# Fitting a nanobody to ribosomal protein bS20c

A helical surface that mixes greasy and charged side chains poses an awkward problem: a binder must cover the hydrocarbon without stranding polar groups away from water. The site considered here, on small ribosomal subunit protein bS20c from Ochrophyta, is such a surface, with valines, leucines and tyrosines lying among lysines, asparagines and glutamate.

Target sequence: MTNIKSAQKRVLIAKRNEIRNRKYKSMVKTYTKKYFVLIENHRTNPTQENLKLITHAEGVVFSKIDKAVKKNIFHKNTAARKKSQISMVIKKDLIKTN

Starting nanobody (VHH): QVQLVESGGGLVQAGGSLRLSCTASGRTSGIYTMAWFRQAPGKERDRVSAIATFFDATWYHDSVKGRFTISRDNAKNTVYLQMNSLKPEDTAVYYCAAADPNVKPSEDGYSYWGQGTQVTVSS

A model of the two together, with the target as the first chain:
């Protein structure tokens, strides 16, 4: 790129994308933390109610992670690792309660 | 400390509808699930419906599935129970409950309870 106005436009776009990406990553962290609260409540009070709430919430969290890949905020390898880490927590808690 | 206030109870004919409201006030940031219970005279308190407030994930007892809908309004810290196709068997005191992981729950897994609102369904 050889045009100064074009280079200045790219800097502004890059800054806007950085802010958007940071907000989206923070949102995924918040969703993940809230999801783990539901799992902890199930650990202390295992009911069919809590299991259904957890299953729905997991779908929401995975959807947010998948959208982050689609938006080029996460690499697919990063998303796969996050989903695997979340799944391991669920398997550990289900094994303990069974 | 959280205070729950129910409203919307009353007398209605069978087949009719009511909408219950439950507004939470106080230190509500820890609440992760809200629920409706009901207790008919001489019976144990029964679970009706629940919502994981952050996710809007819902659960319904089989006896109300398809007739009752739980929902929430984040701006008002309010949870609703829309009750349609009411039957005399739905007559009970309806209680709102909320769960907070930092507060020891009662026997049903919920930390805070409202005073209840009467719903009476006449035949």
């Amino acid at each position: 790129m050889t045009n100064i106005k074009s280079a200045q436009k790219r800097v502004l776009i890059a800054k806007r994308n950085e802010i958007r990406n940071r907000k989206y990553k923070s949102m995924v962290k918040t969703y993940t933390k809230k999801y783990f609260v539901l799992i902890e409540n199930h650990r202390t009070n295992p009911t069919q109610e809590n299991l259904k709430l957890i299953t729905h919430a997991e779908g929401v969290v995975f959807s947010k992670i998948d959208k982050a890949v689609k938006k080029n905020i996460f690499h697919k390898n990063t998303a796969a690792r996050k989903k695997s880490q979340i799944s391991m927590v669920i398997k550990k808690d289900l094994i303990k309660t069974n | 400390q959280v205070q729950l206030v129910e409203s919307g109870g009353g007398l209605v004919q069978a087949g009719g509808s009511l909408r219950l409201s439950c507004t939470a006030s106080g230190r509500t940031s820890g609440i992760y699930t809200m629920a409706w219970f009901r207790q008919a005279p001489g019976k144990e308190r029964d679970r009706v419906s629940a919502i994981a407030t952050f996710f809007d994930a819902t659960w319904y007892h089989d006896s109300v599935k398809g007739r009752f809908t739980i929902s929430r309004d984040n701006a008002k810290n309010t949870v609703y129970l829309q009750m349609n196709s009411l039957k005399p068997e739905d007559t009970a005191v309806y209680y709102c409950a909320a769960a907070d992981p930092n507060v020891k729950p009662s026997e049903d897994g919920y930390s805070y309870w409202g005073q209840g609102t009467q719903v009476t369904v006449s035949s």

Residues are numbered sequentially along each chain, without an antibody numbering scheme. All structures and changes in binding come from computation, not experiment. Each mutant is built on, and compared with, the best design so far, called the template.

## F55V

The modelled interaction gets weaker. In CDR2 of the binder, Phe55 lies against the target's Tyr31, Lys34, Tyr35, Leu38, Ala57, Val60 and Val61. Valine reaches only Tyr31, Ala57 and Val60, and nearby binder contacts reshuffle. Both side chains are hydrophobic, so the likely problem is size: valine cannot cover so broad a patch. The starting design remains the template.

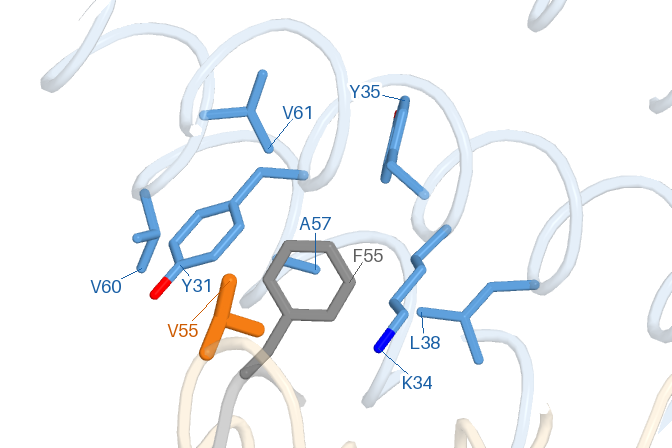
F55V beside the target's Tyr31, Tyr35, Leu38 and Val60, with the old side chain gray, the new one orange and target residues blue. Each close-up shows one of several predicted models, with close polar atoms joined by dashes; the description keeps to bonds found in a majority of the models.

## Y32I

This mutant is more likely to bind, by the model. Tyr32 in CDR1 rests on the target's Val37, Leu38 and Asn41, hydrogen bonding to the last. Isoleucine keeps Val37 and Leu38 but gives up Asn41, while binder Ala50 loses touch with target Glu49. A wholly nonpolar side chain may suit this spot well enough to outweigh the hydrogen bond. Y32I enters the template.

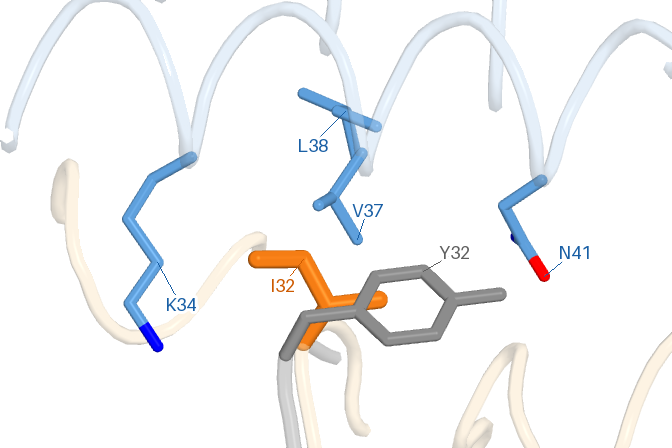
Y32I with the target's Lys34, Val37, Leu38 and Asn41.

## I32F

Predicted binding is about the same. Phenylalanine retains the target's Val37 and Leu38 and extends to Asn41. Elsewhere, binder Ala50 regains target Glu49 as binder Arg47 stops packing against it. Position 32 seems to accept either an aliphatic or an aromatic hydrocarbon. Ile32 stays.

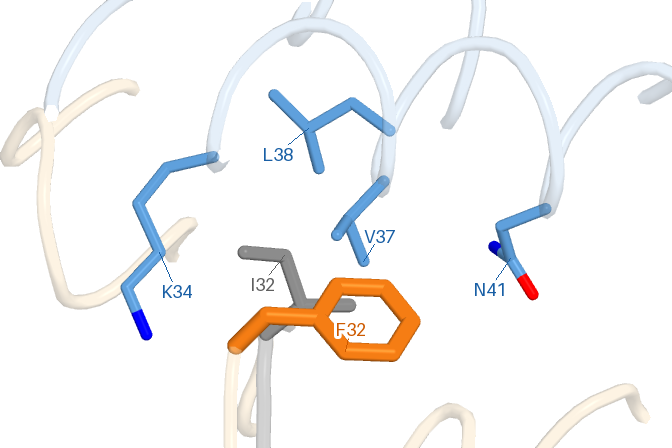
I32F with the target's Lys34, Val37, Leu38 and Asn41.

## I32D

By the model, binding becomes less likely. The nanobody adopts another pose, in which Asp32 meets the target's Val89 instead of Val37 and Leu38. A carboxylate is costly to strip of water, and those hydrocarbons offer nothing in return, which may explain the move. The mutation is dropped.

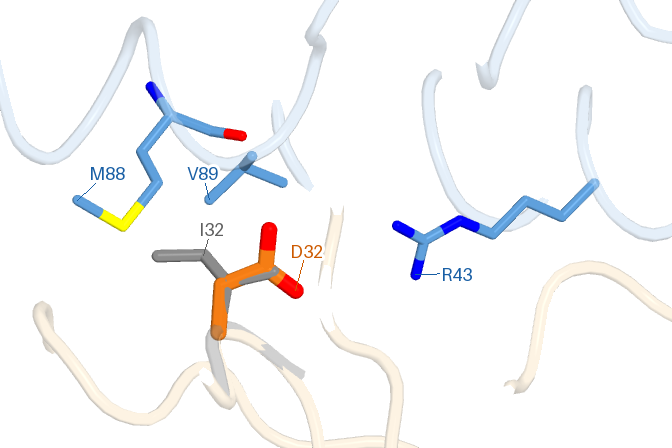
I32D near the target's Arg43, Met88 and Val89, with the template superimposed on the mutant.

## A57S/P101L

The modelled interaction gets much weaker. In the template, the binder's Ala57 (CDR2) sits against target Leu53 and His56, and its Pro101 (CDR3) against Val37. Neither replacement holds a lasting contact. The pose shifts, separating binder Ile32 from Leu38 and binder Ala52 from Leu53. Serine adds polarity to a close contact and leucine removes proline's backbone restraint, but either could be responsible. Neither is kept.

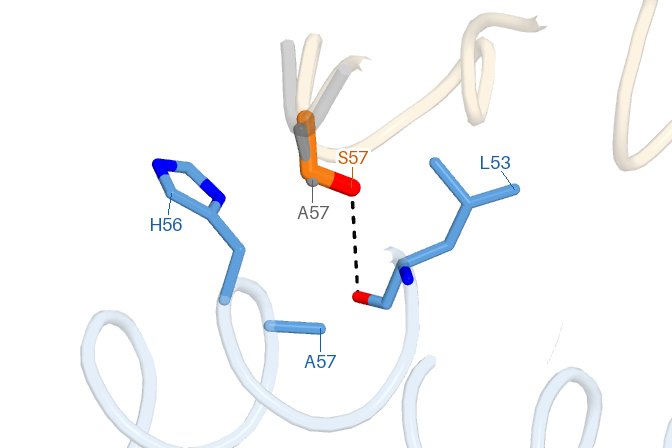
A57S with the target's Leu53, His56 and Ala57.

## S29E

The model finds little difference. Ser29 in CDR1 only grazes the target's Lys34, and glutamate does the same. Opposite charges might be expected to pair, but no salt bridge appears, perhaps because water competes well at the edge of an interface. The template keeps serine.

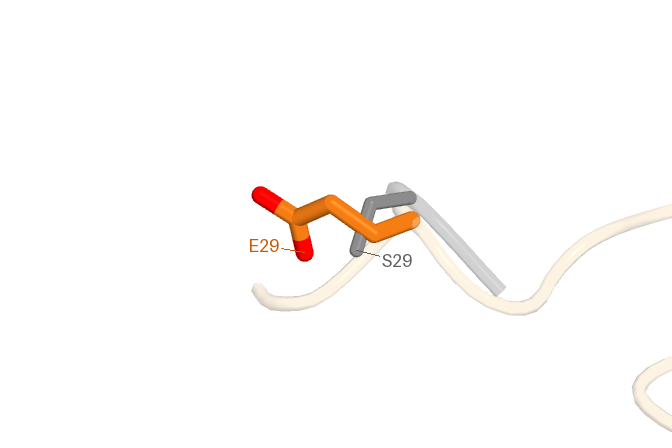
S29E, with no target residue near enough to draw.

## I51A

The likelihood of binding hardly moves in the model. Isoleucine and alanine at this CDR2 position both just brush the target's Leu53. Binder Ala50 picks up target Glu49, while binder Ala52 lets go of Leu38. The bulk of Ile51 apparently does little for the interface, and the template is unchanged.

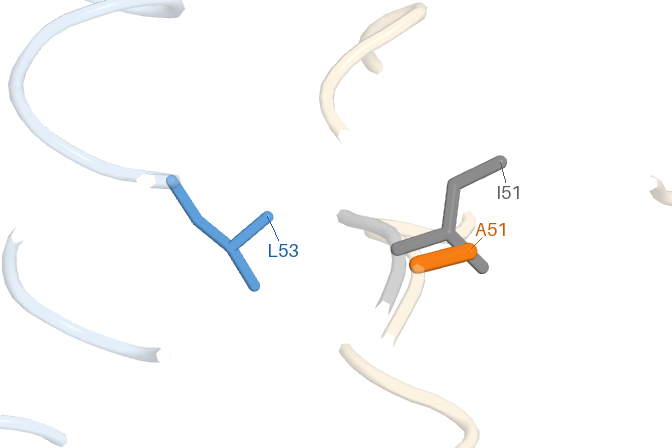
I51A with the target's Leu53.

## A99V

The modelled interaction gets stronger. Position 99 in CDR3 makes only glancing contact with the target's Asn41, before and after, although binder Ala50 now packs against target Glu49. These contacts do not explain the gain, since the same Ala50 contact appears with I32F and I51A to no net benefit. Valine might steady the base of the loop. A99V is carried forward alongside Y32I.

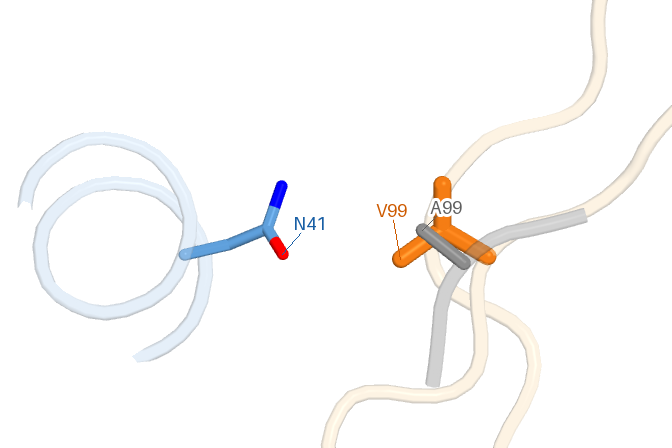
A99V with the target's Asn41.

## K104P

Predicted binding stays roughly level. Neither lysine nor proline at this CDR3 position has a persistent partner on the target. Removing a charge and restricting the backbone here seems to matter little, and Lys104 is retained.

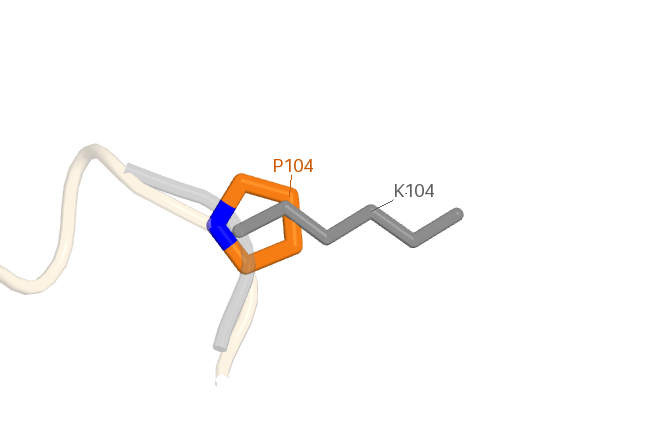
K104P, with no target residue close enough to show.

## D56G

This mutant is about as likely to bind as the template, by the model. Asp56 in CDR2 skims the target's His56, whereas glycine has no stable contact. Binder Thr58 loses its backbone hydrogen bond to His56, and binder Ala52 and Phe54 lose target Leu38 and Thr30, respectively. Meanwhile, binder Arg47 gains target Thr47 and binder Trp59 gains Gln48. The changes may simply offset each other. Asp56 stays.

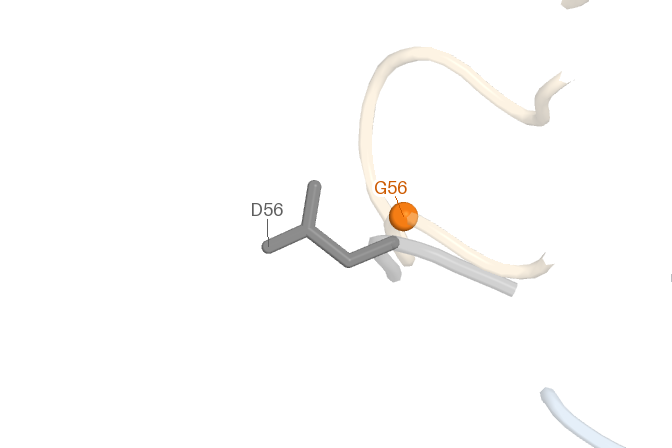
D56G, with no target residue within drawing distance.

## F54M

Binding becomes far less likely in the model. Phe54 in CDR2 lies on the target's Thr30, Tyr31 and Lys34. With methionine, the nanobody docks differently, placing this residue against target Thr32, Lys82, Gln85 and Ile86. A flat, rigid ring probably fits the tyrosine and the lysine's hydrocarbon stem in a way that a flexible chain cannot. Phe54 is kept.

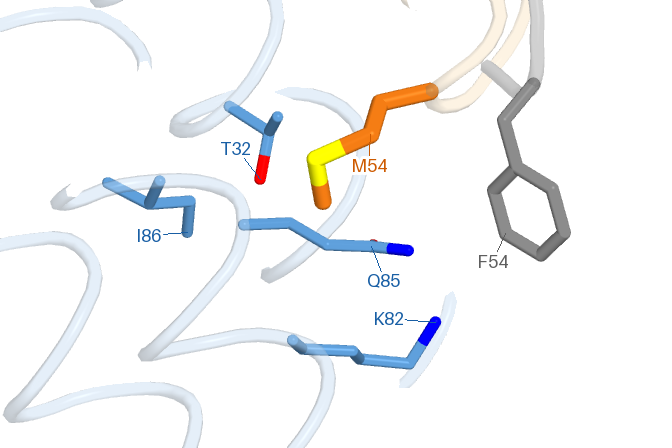
F54M by the target's Thr32, Lys82, Gln85 and Ile86, with the template superimposed on the mutant.

## T33I/E107P

The pair strengthens the modelled interaction. Thr33 in CDR1 only lightly meets the target's Leu38, Glu49 and Leu53, whereas isoleucine packs against both leucines. At the same time, binder Ile32 releases Leu38, and binder Ala52 and Ala57 release Leu53. In CDR3, Glu107 has no regular partner, and proline just reaches target Asn45.

Replacing a hydroxyl with hydrocarbon beside the leucines is a plausible source of the gain, but neither mutation is tested alone. Both join the template.

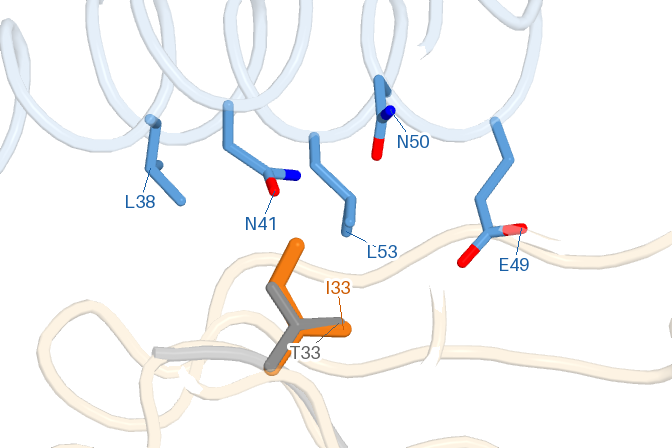
T33I with the target's Leu38, Asn41, Glu49, Asn50 and Leu53.

## P107V

The modelled interaction is essentially unchanged. Valine in CDR3 forfeits proline's faint contact with the target's Asn45. This suggests that proline itself is not needed, though it leaves open whether removing the original glutamate helps. Pro107 remains.

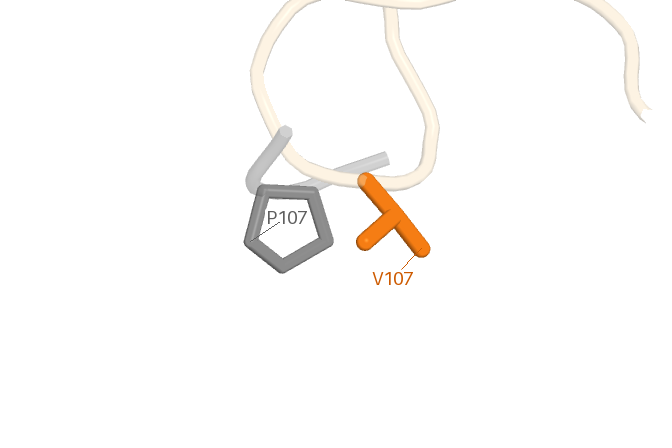
P107V, with no target residue near enough to appear.

## G109M

By the model, this mutant is much less likely to bind. Gly109 in CDR3 sits at the fringe of the target's Asn45, while methionine ends up against target Lys92 in a different pose. The original arrangement may lack room for a side chain, or may need a backbone shape that glycine adopts easily. The template keeps glycine.

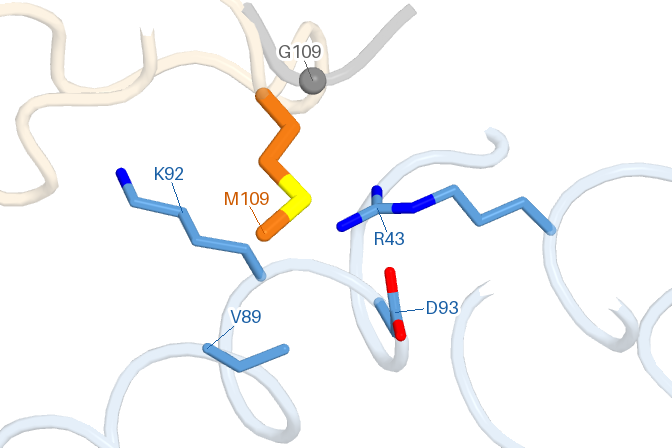
G109M near the target's Arg43, Val89, Lys92 and Asp93, with the template superimposed on the mutant.

## D56G/S106G

The modelled interaction weakens sharply. Binder Asp56 again loses its light touch on target His56, and CDR3 position 106 has no consistent contact as either serine or glycine. The pose slips: binder Ala52 leaves target Leu38, binder Trp59 leaves Leu53, and binder Thr58 loses its hydrogen bond to His56.

Glycines in both loops may allow too much flexibility. D56G alone makes little difference on an earlier template, but that does not separate an effect of S106G from one of the combination. Both are discarded.

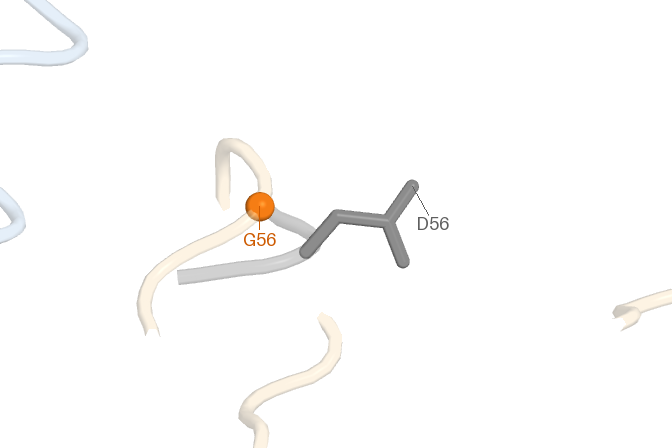
D56G, with the template superimposed on the mutant and no target residue close enough to draw.

## I33M/T58G

Predicted binding is far weaker, and the model settles on no reliable pose. In the template, Ile33 in CDR1 covers the target's Leu38 and Leu53, and the backbone of Thr58 in CDR2 hydrogen bonds to target His56. Methionine could fit the leucines less well, or glycine could loosen that backbone. Without a trustworthy structure or single mutants, both ideas are conjecture. The template stands.

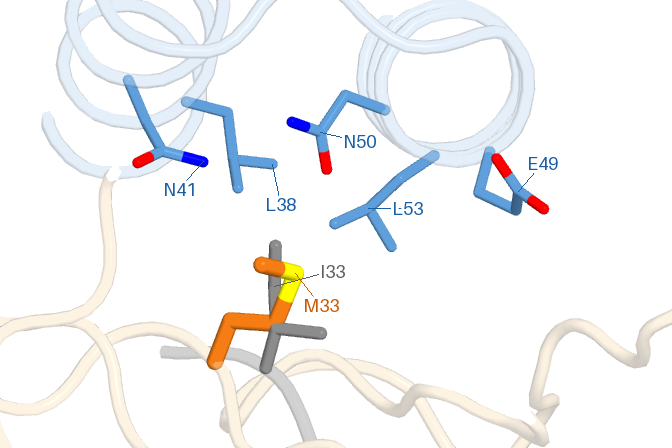
I33M with the target's Leu38, Asn41, Glu49, Asn50 and Leu53.

## The resulting nanobody

The best design carries Y32I/T33I/A99V/E107P. By the model, it is far more likely to bind than the starting nanobody, and its interface is predicted with confidence.

Final sequence: QVQLVESGGGLVQAGGSLRLSCTASGRTSGIIIMAWFRQAPGKERDRVSAIATFFDATWYHDSVKGRFTISRDNAKNTVYLQMNSLKPEDTAVYYCAAVDPNVKPSPDGYSYWGQGTQVTVSS

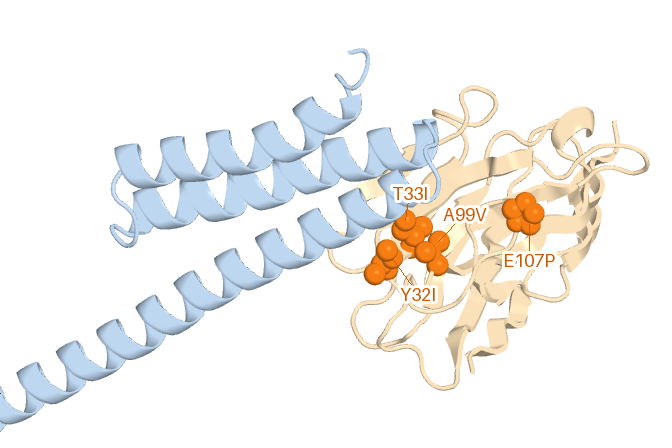
The whole final complex, with the target pale blue, the binder pale orange and side chains that differ from the start as orange spheres.

## What this target wants from a binder

The predictions favor a hydrophobic center built from CDR1 and CDR2. Binder Phe54 covers the target's Tyr31 and Lys34, and binder Phe55 spans those residues along with Tyr35, Leu38, Ala57 and Val60. Both positions appear to need a large ring. Position 32 favors a nonpolar side chain, isoleucine or phenylalanine, over target Val37. Ile33 fits against target Leu38 and Leu53, though its benefit is seen only together with E107P. Valine is preferred to alanine at binder position 99, for reasons the contacts leave unclear.

Around this center, the binder's framework Arg47 forms a salt bridge with target Glu49, and binder Tyr110 hydrogen bonds to the same residue. Binder Trp59 lies along target Glu49, Lys52 and Leu53, and small alanines at binder positions 50, 52 and 57 sit close to the helices. The backbones of binder Thr58 and Asp108 bond to target His56 and Asn45, respectively. These contacts are sensible to preserve, although none is tested by a single mutation at its own position.

Binder positions 29, 51, 104 and 107 tolerate the substitutions tried. The predictions argue against a negative charge at 32, giving up either CDR2 phenylalanine, and a bulky replacement for Gly109. They also disfavor A57S/P101L, D56G/S106G and I33M/T58G as pairs, so adding glycines or altering close-fitting loop residues calls for caution.